# Side-chain swaps in a nanobody against a Bdellovibrio Hpt domain protein

A leucine sits on a loop between helices of our target, an Hpt domain-containing protein from Bdellovibrio sp. It is a greasy residue at a site otherwise rich in lysines and acidic side chains. Our binder is a nanobody, altered by swaps that a script chooses. All structures and outcomes here are computed rather than measured, with each change judged by how a structure prediction model rates the interface.

Target sequence: MSEKIDIPLDARLKYVERRKQDLADCRTAISKLDFKCLERVGHQIKGNATTFGFDELSTIAIEMENQALKKDVEKLKTTLKKFETYLARLK

Starting nanobody: QVQLVESGGGLVQPRGSLRLSCAASGFTLSNYNGSWYRQAPGKEREMVSTISSNGGKINYSDSVKGRFTISRDNAKNTVYLHMNSLKPEDTAVYYCNAFDEYSLPWGQGTQVTVSS

Here is the predicted structure of the unmutated complex.
């Protein structure tokens, strides 16, 4: 059970910007078959997204980590589209 | 037009071997990573193996590691899957795919049936 804390707007915006860089890194990792990178990024976001109030992102990160463990490129591409779409909805 | 065509499937006894081929036409396969997937009846399509565009990085699912070998011949515009020590659970339709940022549409695949 995670406890949600009021997060200052600037910290929330910085968190989102760092996740956009993660998305770009993950796309490069797929092209290079670097599944360890995808696993690591998914694991890190799974651990912190709920704290910042981004529960759907935590779900996406869980999917990404599991698919990276299975080295399933097609599912990873689908999950990265979810990741991109989610980030585009945030303000 | 741009297509990948899988071939080489068939009926084989347990512990037998097959070689699958994936021939590309209408594009240069050496610019893409290659992959093999399989789908058994009533199951989701699952990853079998990937190979980088230059052949230098190869991955296998745990269920086939040590038994299957992916390879590519870029001069022939083809990716291969050598399947050894086949088991009944390897029975599936096998699909080849090529990808970079984008993946090609799935084809009809080639049926592999391992019977006892």
């Amino acid at each position: 059970m995670s406890e949600k804390i009021d997060i200052p707007l600037d910290a929330r915006l910085k968190y989102v910007e760092r996740r956009k860089q993660d998305l770009a890194d993950c796309r490069t990792a797929i092209s290079k078959l670097d599944f360890k990178c995808l696993e690591r990024v998914g694991h890190q976001i799974k651990g912190n997204a709920t704290t910042f109030g981004f529960d759907e992102l935590s779900t996406i990160a869980i999917e990404m980590e599991n698919q990276a463990l299975k080295k399933d490129v097609e599912k990873l591409k689908t999950t990265l589209k979810k990741f991109e779409t989610y980030l585009a909805r945030l303000k | 037009q741009v297509q990948l065509v899988e071939s080489g499937g068939g009926l084989v006894q347990p512990r037998g071997s097959l070689r699958l081929s994936c021939a590309a036409s209408g594009f240069t396969l050496s610019n893409y990573n290659g992959s093999w997937y399989r789908q058994a009846p009533g199951k989701e399509r699952e990853m079998v193996s990937t190979i980088s565009s230059n052949g230098g990085k190869i991955n296998y699912s745990d269920s086939v590691k040590g038994r299957f070998t992916i390879s590519r011949d870029n001069a022939k515009n083809t990716v291969y899957l050598h399947m050894n020590s086949l088991k009944p659970e390897d029975t599936a339709v096998y699909y080849c795919n090529a990808f970079d940022e984008y993946s090609l549409p799935w084809g009809q695949g080639t049926q592999v049936t391992v019977s006892s």

Numbering runs sequentially along each chain, without an antibody scheme. The leucine is target Leu33, and nanobody Asn33 (CDR1), Lys57 (CDR2) and Phe99 (CDR3) all start out against it. CDR3 also hydrogen-bonds to target Glu74 and Lys77, while the nanobody's framework meets the stretch from target Lys71 to Lys75. Each mutant is built from, and compared with, the parent sequence, meaning the best design so far.

## E101S, Y102K and S103N

Swapping these three neighbours in CDR3 brings a predicted loss. In the parent sequence, the backbone of Glu101 hydrogen-bonds to target Lys77, Tyr102 grazes that lysine, and Ser103 bonds to target Glu74. The mutant cannot be placed reliably on the target, so its new contacts are unknown.

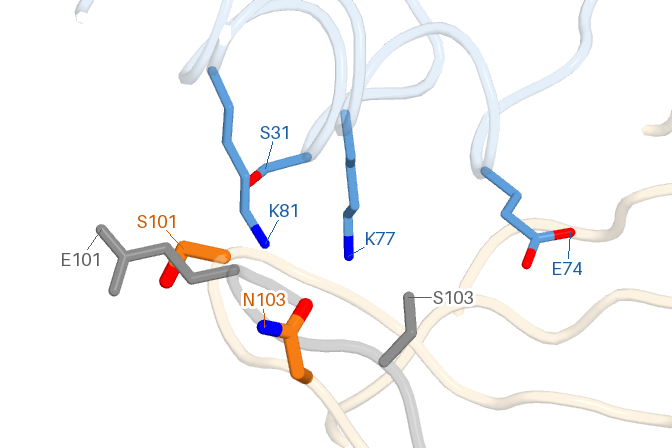
E101S and S103N near target Glu74 and Lys77, with old side chains in gray, new ones in orange and target residues in blue. In every panel, a dashed line is a polar contact in that particular model; the text follows the consensus of the predictions, so the two can differ.

## K57L, D100N and Y102I

With these swaps, the prediction stays about level. Leu57 still rests against target Leu33, but cannot make the lysine's hydrogen bond to its backbone. In CDR3, positions 100 and 101 lose their backbone bonds to target Lys77, and Ile102 is as peripheral as the tyrosine was. Those bonds seem dispensable in this combination, but nothing is carried forward.

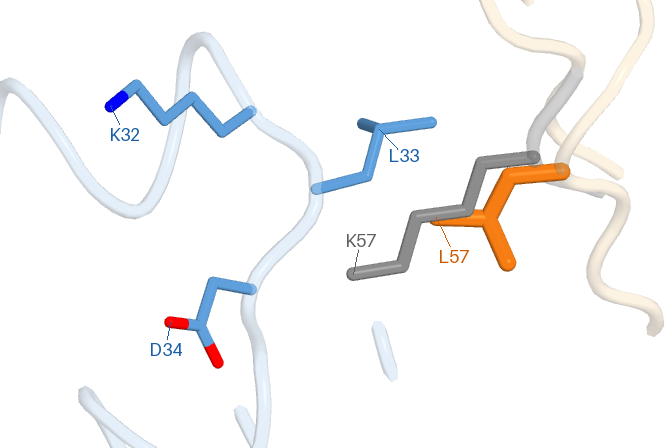
K57L beside target Lys32, Leu33 and Asp34.

## K57W and E101N

This pair produces a large predicted loss. It replaces Lys57, which lies against target Leu33 and bonds to its backbone, and Glu101, whose backbone bonds to target Lys77. A rigid tryptophan may fit the loop less easily than lysine or leucine, though without a trustworthy model of the complex that remains a guess.

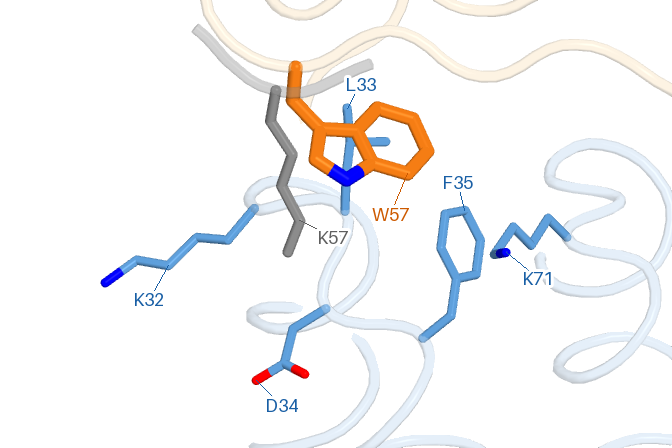
K57W with target Leu33, Phe35 and Lys71.

## D100T, E101D and S103N

A large predicted loss follows these CDR3 swaps. The old residues all make hydrogen bonds, 100 and 101 through their backbones to target Lys77, and 103 to target Glu74. New side chains could alter the loop's preferred shape, but the mutant has no dependable placement in which to check.

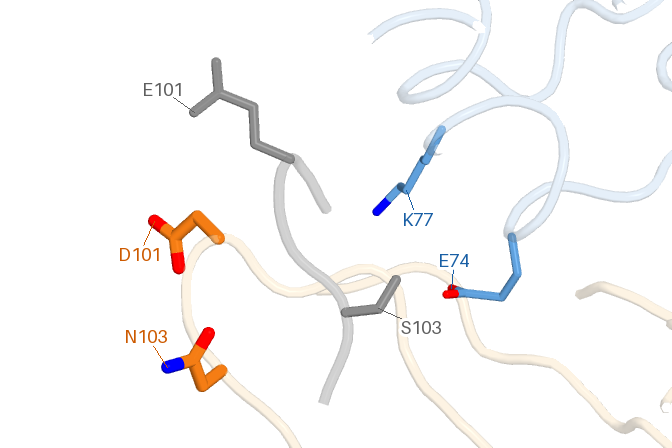
E101D and S103N laid onto the parent sequence's pose, near target Glu74 and Lys77.

## T50I, D100G and L104M

Together these swaps give a predicted gain. Thr50 in CDR2 only skims target Leu33, Phe35 and Val73, whereas Ile50 settles against Leu33. Gly100 keeps the backbone bond to target Lys77, and Met104, like the leucine before it, makes no consistent contact. Elsewhere, nanobody Asn97 gains a hydrogen bond to target Glu74, Asn59 loses its bond to target Lys71 and its contact with Phe35, and Tyr37 eases off target Asp72.

Trading a hydroxyl for hydrocarbon beside a hydrophobic patch is a plausible benefit, although no mutant tests T50I alone. All three swaps enter the parent sequence.

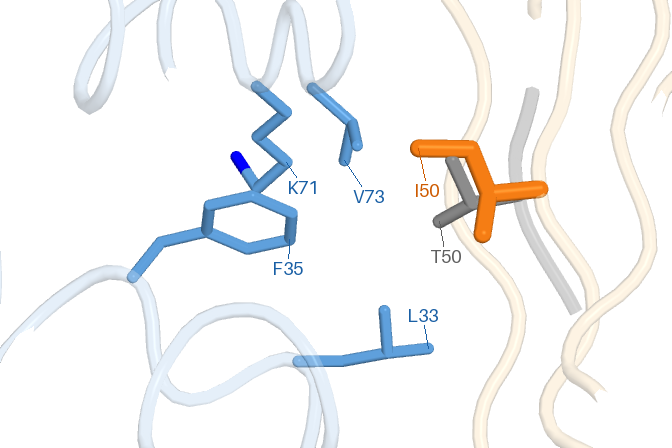
T50I facing target Leu33, Phe35 and Val73.

## S52T

On its own, S52T causes a large predicted loss. Ser52 in CDR2 makes only glancing contact with target Leu33, and threonine adds just a methyl group, yet the model no longer finds a convincing complex. The contacts do not explain this; perhaps the branched side chain disturbs CDR2 itself.

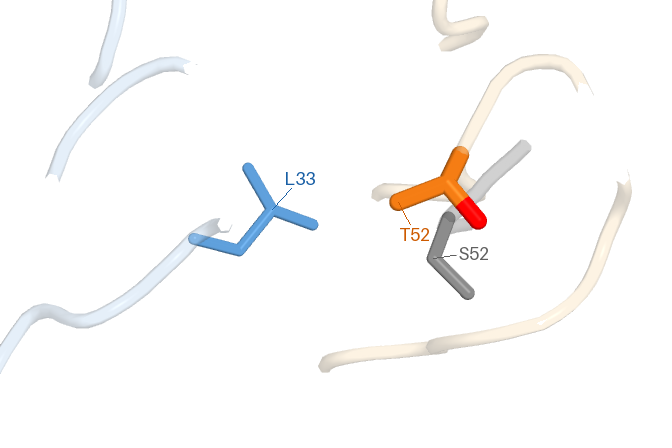
S52T next to target Leu33.

## N33G and G100T

The predicted loss from this pair is large. Nanobody Asn33 normally leans on target Leu33 and hydrogen-bonds to the backbone of target Ser31, and glycine has no side chain for either job. Threonine could also restrict the backbone at 100, which bonds to target Lys77. The mutant's position is uncertain, and either swap could be responsible.

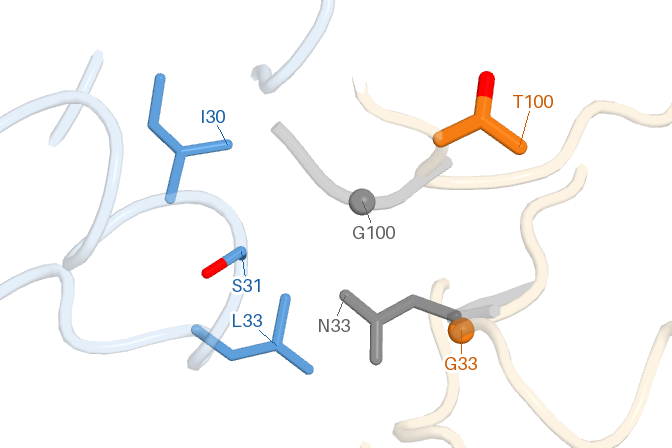
N33G and G100T overlaid on the parent sequence's pose, with target Ile30, Ser31 and Leu33.

## I50W, N59D and S103Q

These three lead to a large predicted loss, with no clear binding arrangement. In the parent sequence, Ile50 touches target Leu33, Asn59 lies against target Lys71, and Ser103 bonds to target Glu74. Tryptophan may be too bulky at 50, and any attraction between the new aspartate and the lysine fails to rescue the combination.

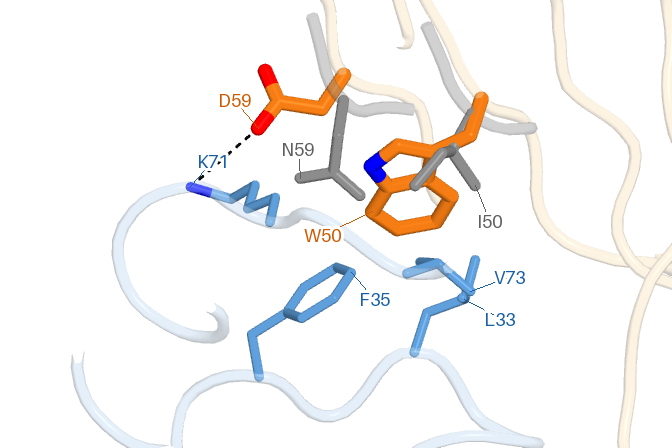
I50W and N59D near target Leu33, Phe35 and Lys71.

## S103R

Arginine at 103 is enough for a large predicted loss. Since Ser103 hydrogen-bonds to target Glu74, a positive charge might look attractive, but target Lys77 is also close. Repulsion from that lysine is one possible reason, though the modelled complex is too uncertain to show it.

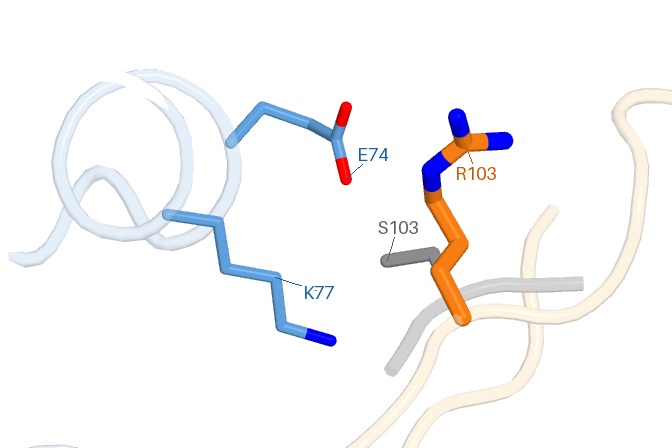
S103R with target Glu74 and Lys77.

## E101L

E101L leaves the prediction essentially unchanged. The backbone bond from Glu101 to target Lys77 disappears, and the leucine rests against target Ser31 instead. One contact may offset the other, and the negative charge seems unnecessary here. The parent sequence keeps Glu101.

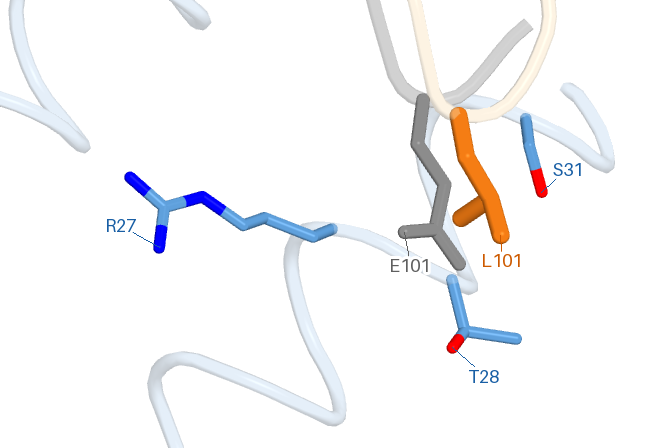
E101L beside target Arg27, Thr28 and Ser31.

## F99Y and S103G

Combining these swaps results in a large predicted loss. Phe99 nestles among target Ile30, Leu33, Val73 and Lys77, a largely hydrocarbon setting that may not welcome a hydroxyl. Glycine meanwhile removes the side chain that bonds to target Glu74. No reliable complex emerges, and the two effects cannot be separated.

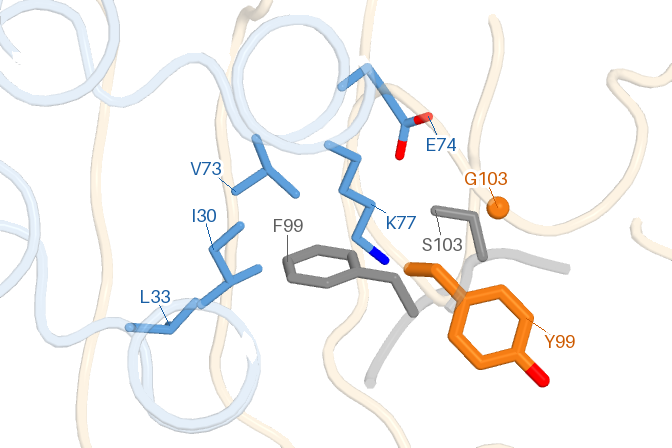
F99Y and S103G superimposed on the parent sequence's pose, with target Leu33, Val73, Glu74 and Lys77.

## N59F

This single CDR2 swap yields a predicted gain. Asn59 touches only target Lys71, while Phe59 keeps that contact and also reaches target Leu33 and Phe35. An aromatic ring offers a broad nonpolar face, which probably suits the leucine, the phenylalanine and the lysine's carbon chain better than a small amide does. Phe59 joins the parent sequence.

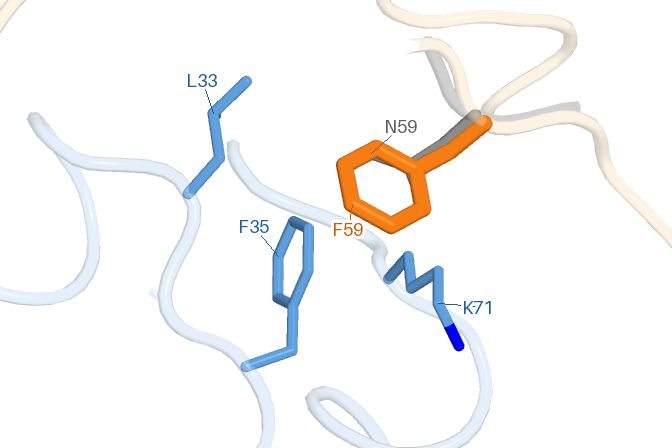
N59F against target Leu33, Phe35 and Lys71.

## F99D

Aspartate at 99 brings a large predicted loss. It forms a salt bridge with target Lys77 and still touches Val73, but gives up the ring's contacts with target Ile30 and Leu33 and sits near the like charge of Glu74. Nanobody Lys57 also slips off target Leu33, and Asn97 loses its bond to target Glu74. The salt bridge appears to be poor compensation for the hydrophobic contact.

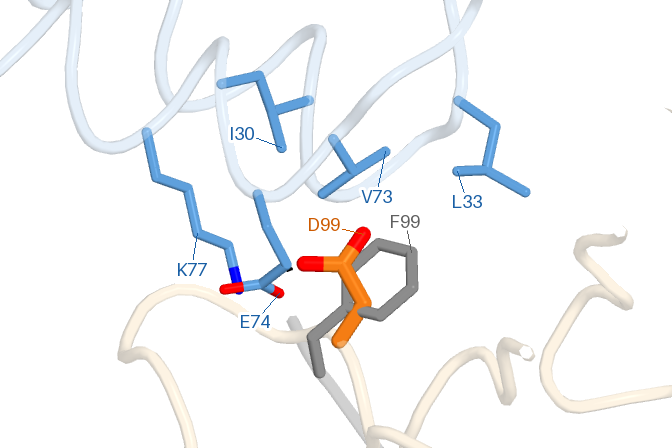
F99D among target Ile30, Leu33, Val73, Glu74 and Lys77.

## I51V and F99D

Pairing I51V with F99D again gives a large predicted loss. Position 51 hardly reaches target Leu33 with either side chain, and Asp99 is left with only its salt bridge to target Lys77. Nanobody Ile50 picks up target Val73, but Lys57 leaves target Leu33, and both Asn97 and Ser103 lose their bonds to target Glu74. The previous mutant suggests that F99D is sufficient to explain the result.

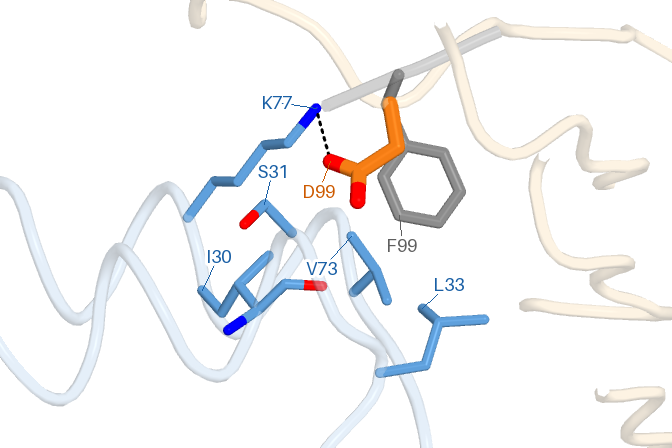
F99D with target Ile30, Leu33, Val73 and Lys77.

## S52H, F59L and F99H

Here the outcome is a large predicted loss, and the nanobody's placement becomes unreliable. Both phenylalanines that press on target Leu33 are replaced, one by a smaller aliphatic group and one by a polar ring, while Ser52 at the edge of that leucine grows bulkier. Any of these could contribute.

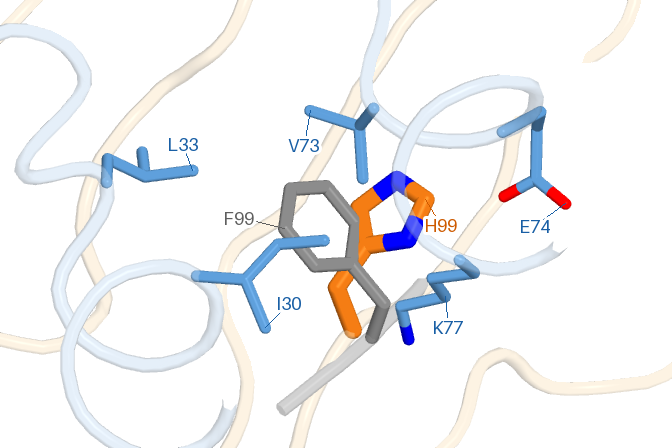
F99H near target Ile30, Leu33, Val73 and Lys77.

## F59N, E101G and S103N

This mutant shows a large predicted loss. Returning to Asn59 removes the ring that spans target Leu33, Phe35 and Lys71, undoing an earlier gain. The other swaps may unsettle CDR3, where Glu101 bonds to target Lys77 and Ser103 now bonds to both target Glu74 and Lys77. The new contacts are too uncertain to read.

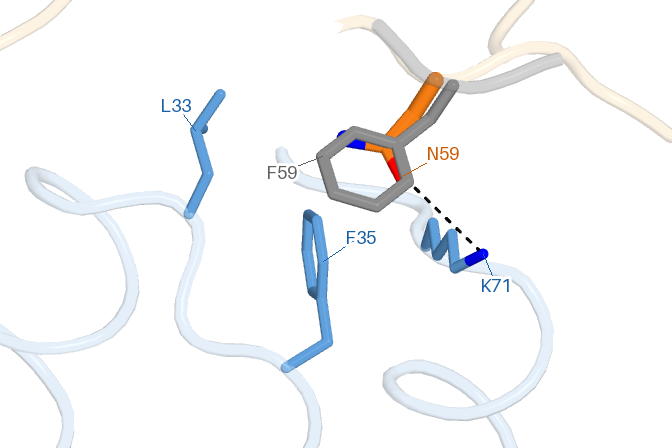
F59N beside target Leu33, Phe35 and Lys71.

## G100N and S103Y

These two CDR3 swaps deliver a predicted gain. Asn100 preserves the backbone bond to target Lys77, while Tyr103 gives up the serine's hydrogen bonds and only brushes that lysine. The new contacts appear elsewhere: framework Arg45 forms a salt bridge with target Glu74, which loses its bond to nanobody Asn97, and nanobody Glu101 meets target Arg27 and hydrogen-bonds to Thr28.

The benefit may therefore come from a shift in how the nanobody sits, and the Ser103 bonds are evidently not essential. Neither swap can take sole credit, and both pass into the parent sequence.

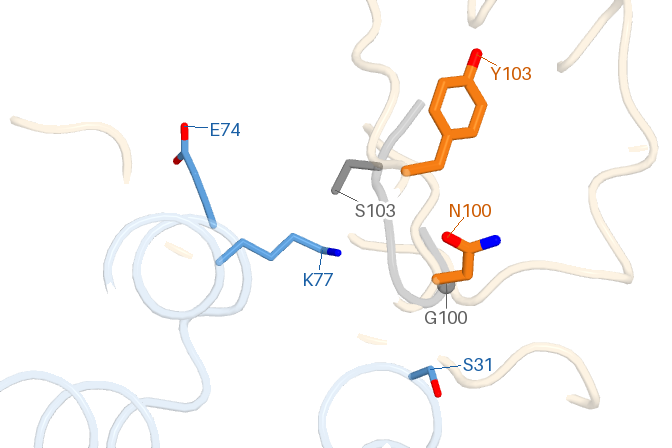
G100N and S103Y with target Ser31, Glu74 and Lys77.

## F99Y

Made alone, F99Y gives a predicted loss. Tyrosine retains the ring's contacts with target Leu33, Val73 and Lys77 but misses Ile30. Further along CDR3, Glu101 lets go of target Thr28, and Tyr102 comes off target Arg27. Making room for the hydroxyl seems to draw the loop away from that helix.

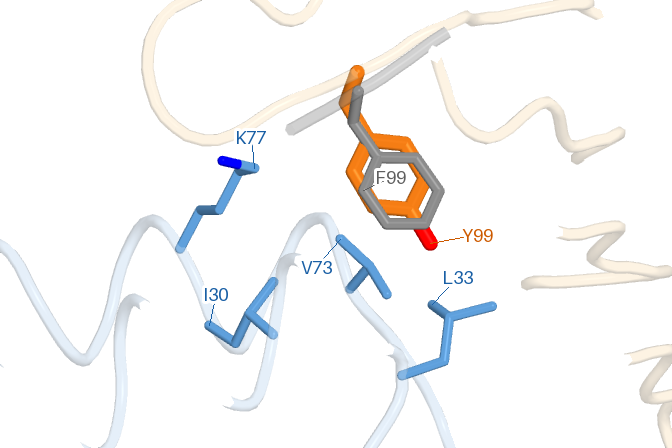
F99Y among target Ile30, Leu33, Val73 and Lys77.

## F59A and E101Y

A predicted loss accompanies this pair. Ala59 still touches target Lys71 but cannot reach Leu33 or Phe35. Tyr101 trades target Thr28 for a broad footprint over Arg27, Ile30, Lys77 and Leu80, with backbone bonds to Ser31 and Lys77. Meanwhile, nanobody Phe99 loses target Ile30 and Lys77, and Tyr102 loses target Arg27. The new tyrosine may compete with Phe99, although losing the ring at 59 could also account for the result.

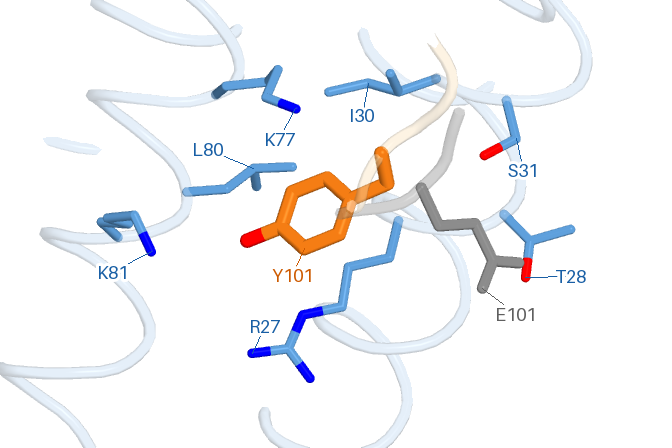
E101Y near target Arg27, Ile30, Lys77 and Leu80.

## The design with T50I, N59F, D100N, S103Y and L104M

The best design is the parent sequence left by G100N and S103Y. It represents a large predicted gain over the start, and its modelled interface is moderately confident.

Final nanobody: QVQLVESGGGLVQPRGSLRLSCAASGFTLSNYNGSWYRQAPGKEREMVSIISSNGGKIFYSDSVKGRFTISRDNAKNTVYLHMNSLKPEDTAVYYCNAFNEYYMPWGQGTQVTVSS

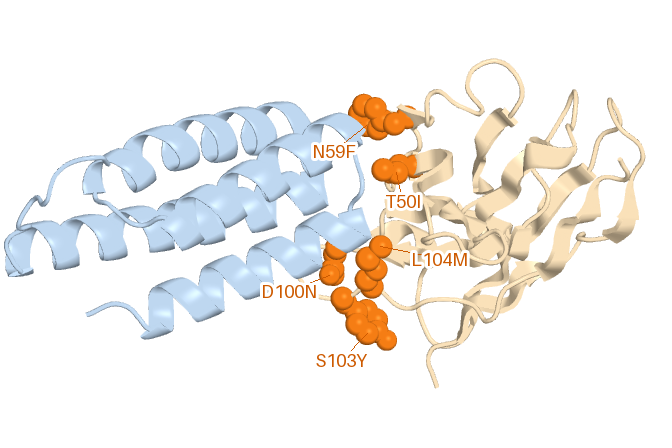
The whole final complex, with the target in pale blue, the nanobody in pale orange and side chains that differ from the start as orange spheres.

## What this target wants from a binder

The predictions favor hydrophobic cover around target Leu33. The clearest evidence is for two nanobody phenylalanines: Phe99, which also reaches target Ile30, Val73 and Lys77, and Phe59, which extends to target Phe35 and Lys71. Nanobody Ile50 adds to this patch, and Met104 ends up against target Val73, Glu74 and Lys77, although neither is tested alone.

Polar contacts surround that core. Nanobody Asn33 and Lys57 bond to the target's backbone, and the CDR3 backbone holds target Lys77, with some latitude in the side chains at 100 and 101. Framework Tyr37, Glu44 and Arg45, never swapped here, pair with target Asp72, Lys75 and Glu74 respectively.

The predictions disfavor a negative charge or even an added hydroxyl at nanobody position 99, threonine at 52 and arginine at 103. Every mutant that removes the ring at 59 also loses ground, though always alongside other swaps. Above all, they favor keeping the nonpolar contacts intact, even when a swap offers a salt bridge in return.